# Reading an antibody interface, mutation by mutation

The target, a bacterial DUF5615 domain-containing protein: MKIIIDECLPKRITQFFPDDEVWTVPQIGLSGSTDKILLEELDIRNVEVFITIDGNIEYQQQFKNRVFGTIVIRAVSNHFSDLSHSKNALVEAVKNVSSGNVIRVSL

The starting antibody Fv: VH: QVQLKQSDAELVKPGASVKISCKASGYTFTRYGMHWVKQKPEQGLDWIGYIAPNNGLAKYNEKFKDKVTLTADKSSSTASMHLNSLTSEDSAVYFCKRGPYGEGYWGQGTTLTVSS VL: DILMTQSHKFMSTSVGDRVSITCKASQDILRSLAWYQQKPGRSPKVLIYSASKRATGVPDRFTGSGSGTDFTLTISNVQSEDLTDYFCQQLWRNPPTFGVGTKLELK

Predicted structure:
């Protein structure tokens, strides 16, 4: 899959998807983009999954008409050690999310 | 096992329309986008477009946007490509391909011949 | 559109040799590049994705390298079944464009 990891998440999360084409927002040159600009760029790059953290991106309606599915992580922190405990849940959510839908993964 | 089975070869007249189908099996159809690729002899490969089967949203190569319409039918797990106003330039082999790219699932190809 | 150039339409080699096929992008595509093999009358087969990651079931003799604009597919210990066509494709931006291909022939 082509997977984009939001800039607020640890880069090491890319290691959860070794068989996919995975980039972070900074790696594709979109650091500091507004939410609108970022989501429009993900559509034109034919992105399949976008992964972000709760409180960083607006309400679910913003994702409804996108070509990609979105995973929203709900966690106490964005520190990698806190997120690594839920690797299997995150990997499974990526496999299950469909275009325009949001799956929330609570950690 | 993942399989993409395309419709049979077509022989059509200039000006007609045609529908090429790609029936998916062995996976959840709505989870993966479907790409379409055109191959002419000695002219290489052109990416036509992509469809997201869950919501029917399509993206097109600008070169094909007025020629091609992509659809997906969830109930039959079938992606389809409609080509209109056919000319000899549309004669090619057409492939469907499932994303993601690392898994390499391609249909067998459908030969389209546009001839008087 | 991003132009993908394969400078050699034909390359001659012998069984057991090492051969390198090159591909150049007209702009920076990071590592968003795939390599395909296509045998006559068949659909393309993915060999390499993300510039250097081997697809499932691809022999170790196929390796991909490069980033940015310059990419190489290297075939070590060439086998008779490897004497066919090879294409690169950029996956960085729509439309994801292909190189015109390189045909690998027996010397």
């Amino acid at each position: 899959m082509k997977i984009i990891i939001d800039e607020c998440l640890p880069k090491r999360i890319t290691q959860f998807f070794p068989d996919d084409e995975v980039w972070t927002v900074p790696q594709i040159g979109l650091s500091g983009s507004t939410d609108k600009i970022l989501l429009e760029e993900l559509d034109i790059r034919n992105v399949e999954v976008f992964i972000t953290i709760d409180g960083n991106i607006e309400y679910q309606q913003q994702f409804k008409n996108r070509v990609f599915g979105t995973i929203v992580i709900r966690a106490v922190s964005n520190h990698f050690s806190d997120l690594s405990h839920s690797k299997n849940a995150l990997v499974e959510a990526v496999k299950n999310v469909s275009s325009g839908n949001v799956i929330r993964v609570s950690l | 096992q993942v399989q993409l089975k395309q419709s049979d070869a077509e022989l059509v007249k200039p000006g007609a329309s045609v529908k090429i189908s790609c029936k998916a099996s062995g996976y959840t159809f709505t989870r993966y986008g479907m790409h379409w690729v055109k191959q002419k002899p000695e002219q290489g490969l052109d990416w036509i477009g992509y469809i997201a089967p869950n919501n029917g949203l399509a993206k097109y190569n600008e070169k094909f946007k007025d020629k091609v319409t992509l659809t997906a039918d969830k109930s039959s797990s079938t992606a389809s490509m409609h080509l209109n106003s056919l000319t000899s330039e549309d004669s090619a082999v057409y492939f469907c391909k499932r994303g993601p790219y690392g898994e390499g699932y391609w249909g067998q190809g459908t030969t389209l011949t546009v001839s008087s | 559109d991003i132009l993908m150039t394969q400078s050699h339409k034909f390359m001659s080699t012998s069984v057991g040799d090492r051969v390198s096929i090159t591909c150049k992008a007209s702009q920076d595509i990071l590592r968003s590049l795939a390599w395909y093999q296509q045998k006559p009358g068949r659909s393309p087969k993915v060999l390499i994705y993300s510039a250097s990651k081997r697809a499932t079931g691809v022999p170790d003799r196929f390796t991909g390298s490069g980033s940015g604009t310059d990419f190489t597919l290297t075939i070590s210990n060439v086998q008779s079944e490897d004497l066919t066509d090879y294409f690169c494709q950029q996956l960085w931006r729509n439309p994801p464009t292909f190189g015109v291909g390189t045909k690998l022939e027996l010397k």

Residues are numbered sequentially along each chain, and antibody residues are marked heavy or light. The heavy chain meets target M1 and the stretches around N65–V67 and K95–S99. The light chain covers target K2, P18–W23, I28 and E41–R45. All structures here are computed, and each outcome comes from comparing predicted interfaces rather than from measurement.

## Around target W23 and N46

Problem: Light L30, in CDR-L1, rests against target W23. What does light L30→Y do?

Solution: The variant is predicted to bind worse, and the starting design remains the current lead. The tyrosine version cannot be placed reliably, so crowding by the larger ring is only a guess.

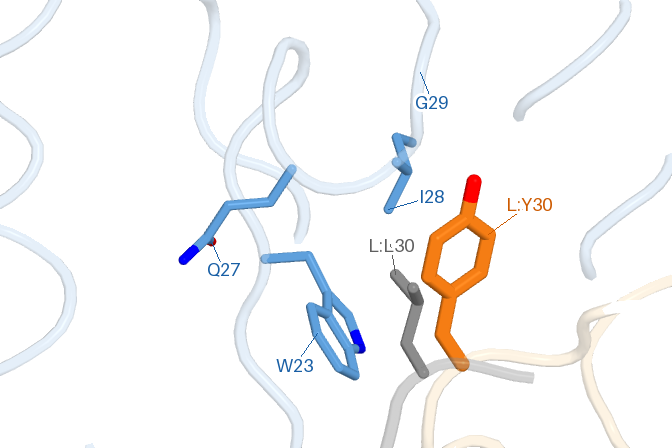
Light L30→Y near target W23, Q27 and I28, with the old side chain gray, the new one orange and target residues blue. These views use one predicted model apiece and draw its polar contacts as dashes; the text counts only contacts that most of the models share.

Problem: Light P96, in CDR-L3, has no consistent contact with the target. How does light P96→L fare?

Solution: It is expected to be a far stronger binder and becomes the current lead. Leucine only grazes target N46, too little to explain the gain. Replacing the rigid proline may let the loop settle more favorably.

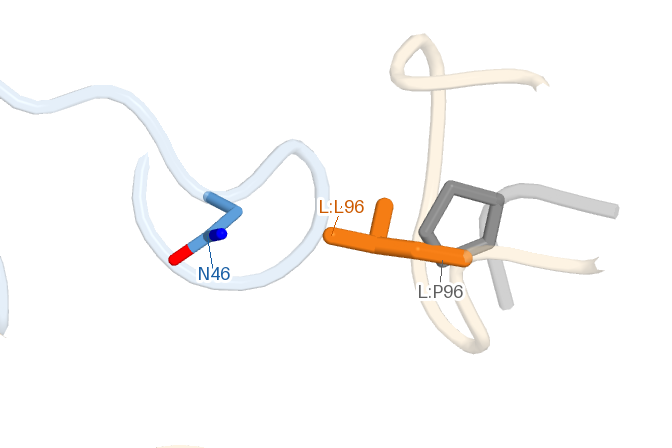
Light P96→L beside target N46.

Problem: Heavy H35, in CDR-H1, brushes the same target N46. Does heavy H35→Y make a difference?

Solution: Predicted binding is about the same, so histidine stays. Tyrosine sits more fully against N46, but that contact apparently adds little.

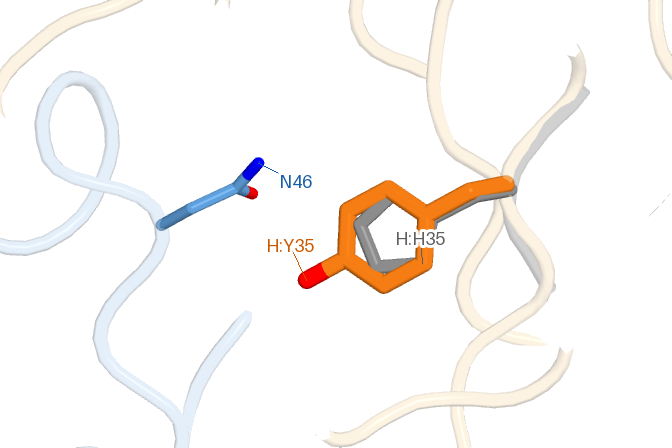
Heavy H35→Y beside target N46.

## CDR-H2 and neighboring loops

Problem: Heavy L57, in CDR-H2, lies against target R66 and V67, while light L96 grazes target N46. What follows from heavy L57→D with light L96→Y?

Solution: The pair is predicted to destabilize the complex greatly and is dropped. No dependable binding arrangement emerges. A charge beside V67 could be costly, as could the bulky tyrosine, but their effects cannot be separated.

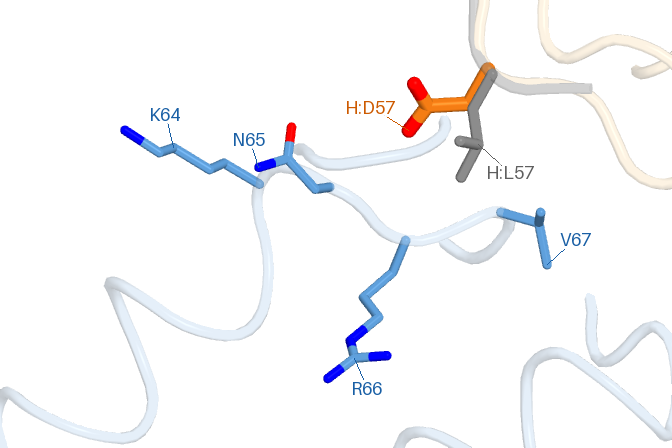
Heavy L57→D, overlaid on the current lead's pose, with target K64–V67.

Problem: Heavy G99, in CDR-H3, just reaches target E48. What happens with heavy G99→L?

Solution: The variant performs about equally in silico, and glycine is retained. Leucine leans on E48, so there seems to be room, but a nonpolar group offers an acidic residue little.

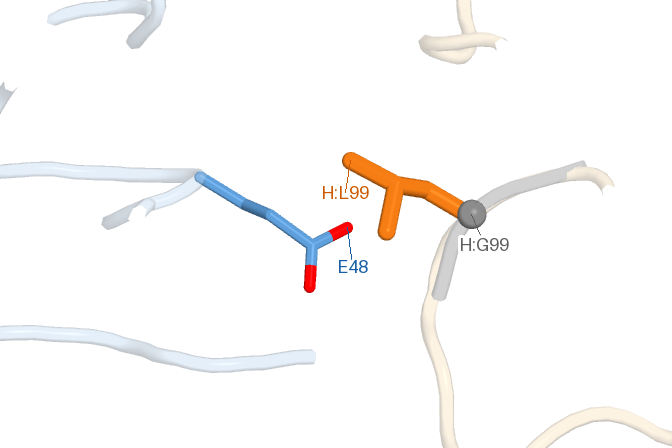
Heavy G99→L beside target E48.

Problem: Heavy N54 touches target S98 and hydrogen-bonds to the S99 backbone and N101. How does heavy N54→H compare?

Solution: It is expected to be a weaker binder and is set aside. Histidine touches all three residues but makes neither hydrogen bond. The small amide probably matches this polar loop in a way the ring cannot.

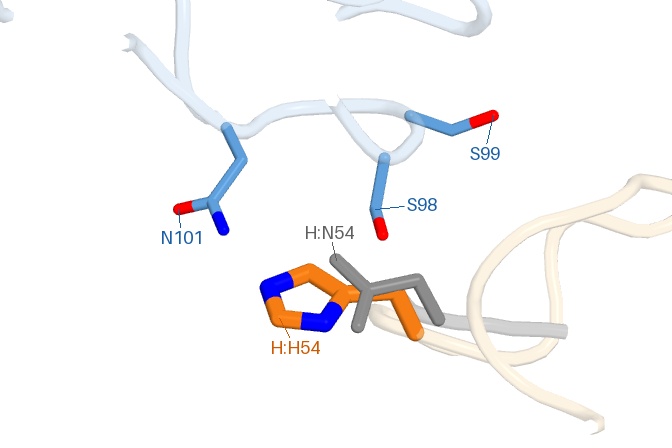
Heavy N54→H with target S98, S99 and N101.

Problem: Heavy N55 hydrogen-bonds to the backbone of target K64 and R66. Light S50, in CDR-L2, skims target E21. What comes of heavy N55→K with light S50→F?

Solution: Together they underperform in silico, leaving the current lead in place. Lysine keeps the K64 bond and trades the R66 bond for one to the target G100 backbone. Phenylalanine lies against acidic target D20 and E21, while light Y49 and K53 lose backbone bonds to target D19 and D20. Either disturbance could be responsible.

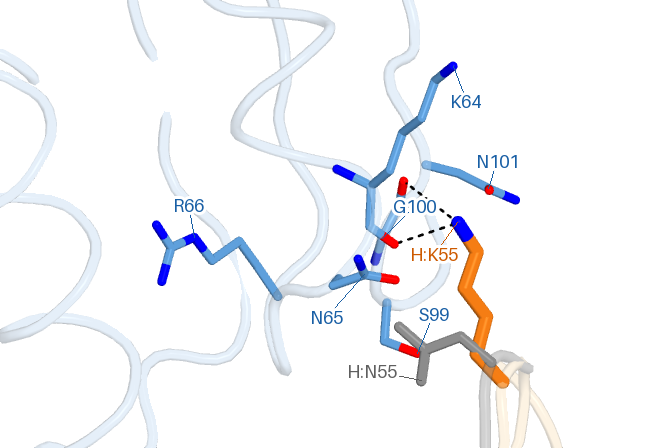
Heavy N55→K with target K64–R66 and S99–N101.

Problem: Heavy R31, in CDR-H1, contacts target K95 and N96, bonding to the K95 backbone. Heavy N54 bonds to target S99 and N101. What do heavy R31→Q and N54→D do together?

Solution: Predicted binding is much worse, and neither is kept. The model finds no convincing placement. Aspartate lacks asparagine's side-chain hydrogen-bond donor and glutamine lacks arginine's reach and charge, so either might contribute.

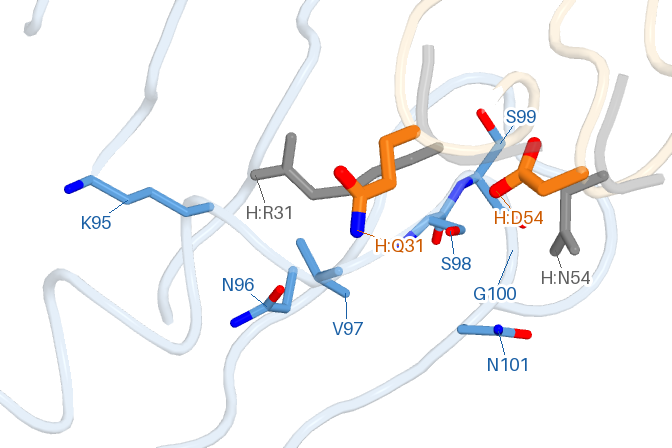
Heavy R31→Q and N54→D, overlaid on the current lead's pose, with target K95–N101.

Problem: Light R93 forms a salt bridge with target E41 and touches I44, but sits near the positive R45. How does light R93→E fare alongside heavy N54→R, at the position bonded to target S99 and N101?

Solution: This is expected to be a far weaker binder and is discarded. Its orientation on the target is uncertain. Glutamate might suit R45 but would repel E41, and arginine may be too long for heavy position 54. Neither explanation is tested alone.

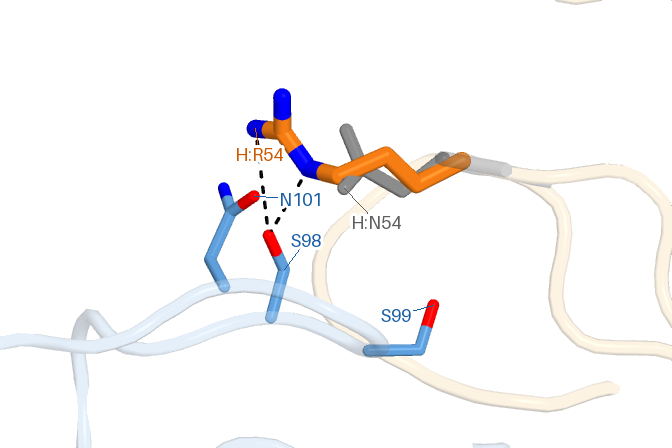
Heavy N54→R with target S98, S99 and N101.

Problem: Heavy K59 lies against target V67, and light L30 against target W23. What is the effect of heavy K59→S with light L30→V?

Solution: The pair is predicted to destabilize the complex, so both original residues stay. Valine still meets W23, but serine has no lasting target contact. Heavy A52 and L57 pick up contacts with target V67 and N65, respectively. Either shortened side chain may have given up useful packing.

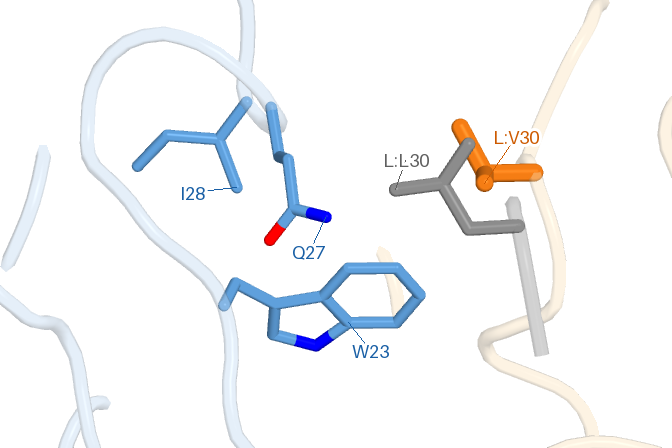
Light L30→V with target W23, Q27 and I28.

Problem: Heavy L57 rests on target R66 and V67. What does heavy L57→V do?

Solution: It outperforms the current lead in silico and takes its place. Valine sits against target N65 instead, and heavy R31 loses its bond to the target K95 backbone. These contacts do not clearly explain the gain, though a compact side chain may seat CDR-H2 more comfortably.

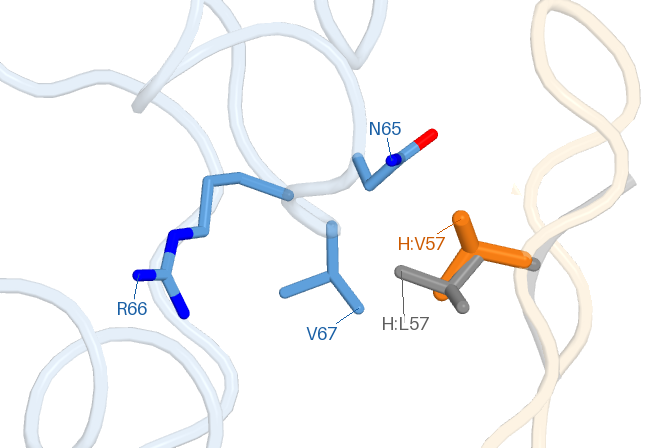
Heavy L57→V with target N65, R66 and V67.

Problem: Heavy V57 now touches target N65. How does heavy V57→Y compare?

Solution: It is predicted to bind far worse, and valine stays. Tyrosine spans target N65–V67, and new hydrogen bonds join heavy R31 to target K95 and light N94 to target N46. However, heavy T30, R31 and N54 lose their bonds to target S98, N96 and N101, respectively. The ring may shift the heavy chain, buying local contact at its neighbors' expense.

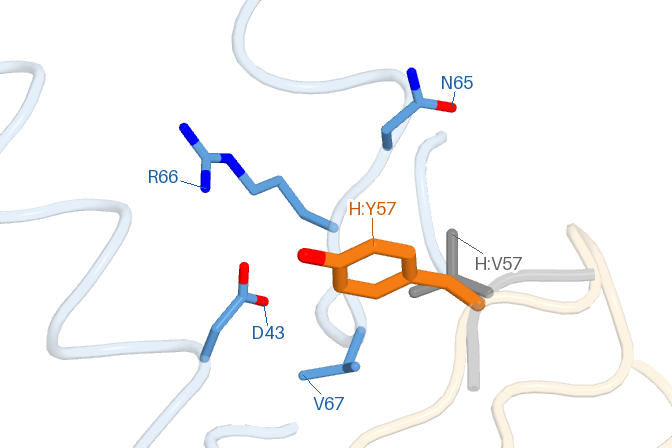
Heavy V57→Y with target D43 and N65–V67.

## Across the heavy and light loops

Problem: Heavy R31 lies against target N96 and hydrogen-bonds to it. What happens with heavy R31→M?

Solution: The mutation underperforms in silico and is not carried forward. Methionine spreads across target N96–S98 without that bond. Heavy N54 gains a bond to target S98 but loses the one to N101, and heavy T30 loses its bond to S98. Nonpolar contact seems a poor substitute for this polar network.

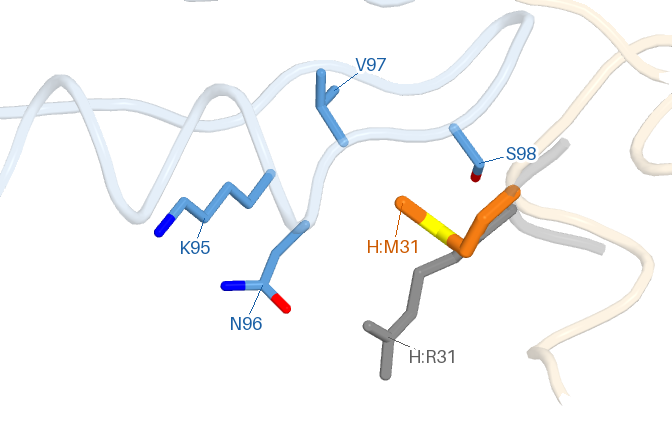
Heavy R31→M with target K95–S98.

Problem: Light L96 makes only glancing contact with target N46. What does light L96→F bring?

Solution: Expected binding is essentially unchanged, so leucine remains. Phenylalanine meets target R45 and N46, and heavy Y50 also reaches N46. As with heavy H35→Y, fuller contact here seems to earn nothing.

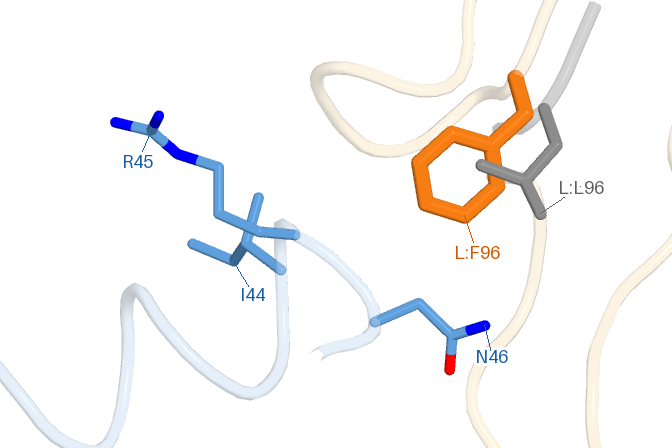
Light L96→F with target I44, R45 and N46.

Problem: Heavy Y50 covers target V67, and the framework residue light Y49 bonds to the target D19 backbone. How do heavy Y50→I and light Y49→F fare?

Solution: The pair is about level with the current lead in silico and is not adopted. Isoleucine only brushes target N46, and phenylalanine, lacking the hydroxyl, merely brushes D19. Compensation may come from a salt bridge between heavy K59 and target D43, plus hydrogen bonds from heavy R31 to target K95 and light N94 to target N46.

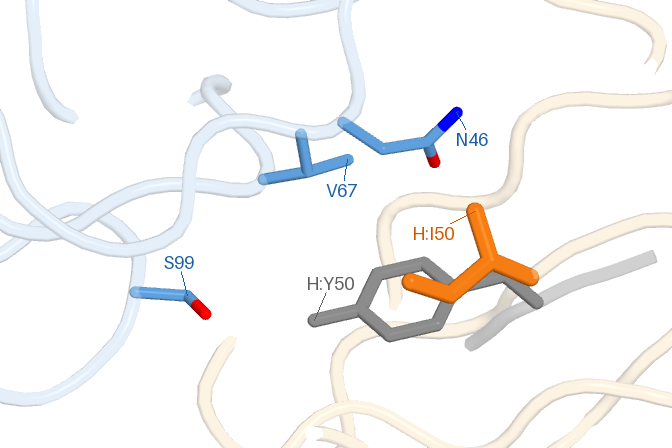
Heavy Y50→I with target N46, V67 and S99.

Problem: Heavy G33, in CDR-H1, has no regular target contact, while light L91 bonds through its backbone to target K2. What results from heavy G33→V with light L91→F?

Solution: The pair is predicted to stabilize the complex and becomes the current lead. Valine lightly touches target V67 and S99, and phenylalanine keeps the backbone bond. Heavy V57 reaches target V67, heavy Y101 bonds to target E21 and light S32 to target K2, although light K53 loses its target D20 bond. The benefit may be indirect, and neither mutation can be credited alone.

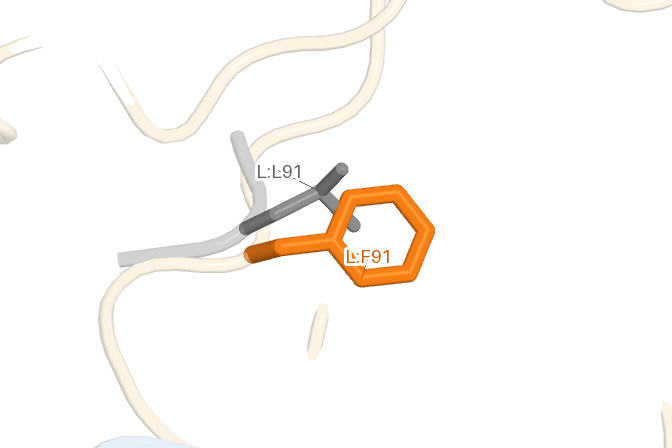
Light L91→F, with no target residue close enough to be drawn.

Problem: Light R31 rests on target W23. What does light R31→I do?

Solution: Predicted binding hardly moves, and arginine stays. Isoleucine contacts target E21 and W23. Light S50 gains a bond to target E21 and heavy Y50 to the target D43 backbone, while light S32 loses its K2 bond. Packing seems to matter more than charge here.

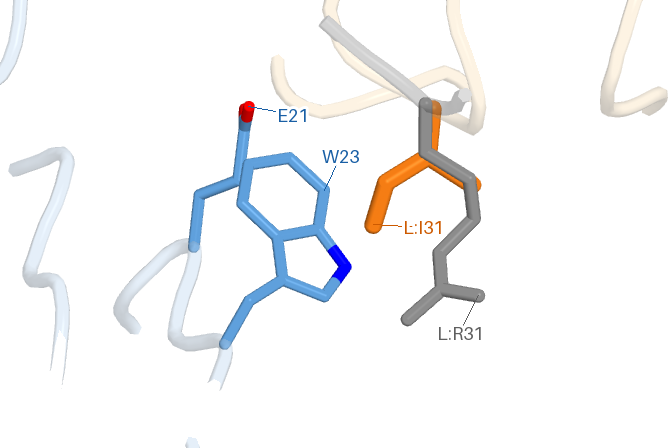
Light R31→I with target E21 and W23.

## The final design and what the target favors

The best design overall: VH: QVQLKQSDAELVKPGASVKISCKASGYTFTRYVMHWVKQKPEQGLDWIGYIAPNNGVAKYNEKFKDKVTLTADKSSSTASMHLNSLTSEDSAVYFCKRGPYGEGYWGQGTTLTVSS VL: DILMTQSHKFMSTSVGDRVSITCKASQDILRSLAWYQQKPGRSPKVLIYSASKRATGVPDRFTGSGSGTDFTLTISNVQSEDLTDYFCQQFWRNPLTFGVGTKLELK

It carries light P96→L, heavy L57→V, and the paired heavy G33→V and light L91→F. Its modelled interface is confident, and it is predicted to bind far better than the starting design.

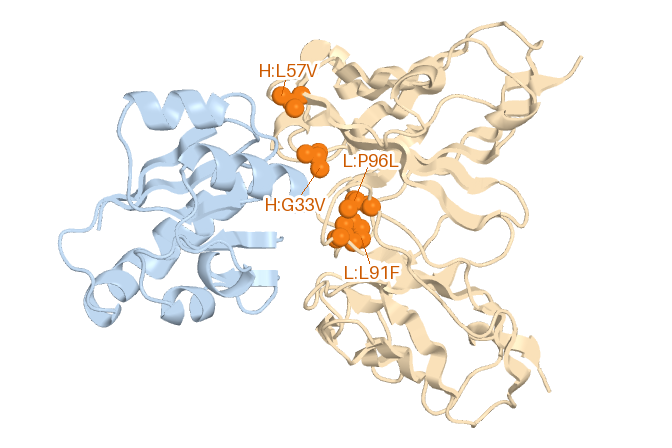
The final complex, with the target pale blue, the binder pale orange and side chains that differ from the start as orange spheres.

The predictions favor hydrogen-bonding side chains along target N96–N101, particularly asparagine at heavy 54 and arginine at heavy 31. Beside target N65 and V67, they favor compact valine at heavy 57. At light 96, leucine or phenylalanine is preferred to proline, and heavy V33 with light F91 is favored as a pair.

Target W23 is covered by leucine at light 30 and either arginine or isoleucine at light 31. The modelled interface also relies on heavy N55 bonding to the target K64 and R66 backbone, light S32 bonding to target K2 and E21, and light R93 pairing with target E41, though no step tests these alone.

The predictions argue against tyrosine at heavy 57 or light 30, histidine at heavy 54 and methionine at heavy 31. New charges in CDR-H2 fare poorly too, but appear only in paired mutations. Extra bulk against target N46 or E48 brings no computed benefit, so preserving the polar network looks more valuable than simply touching more surface.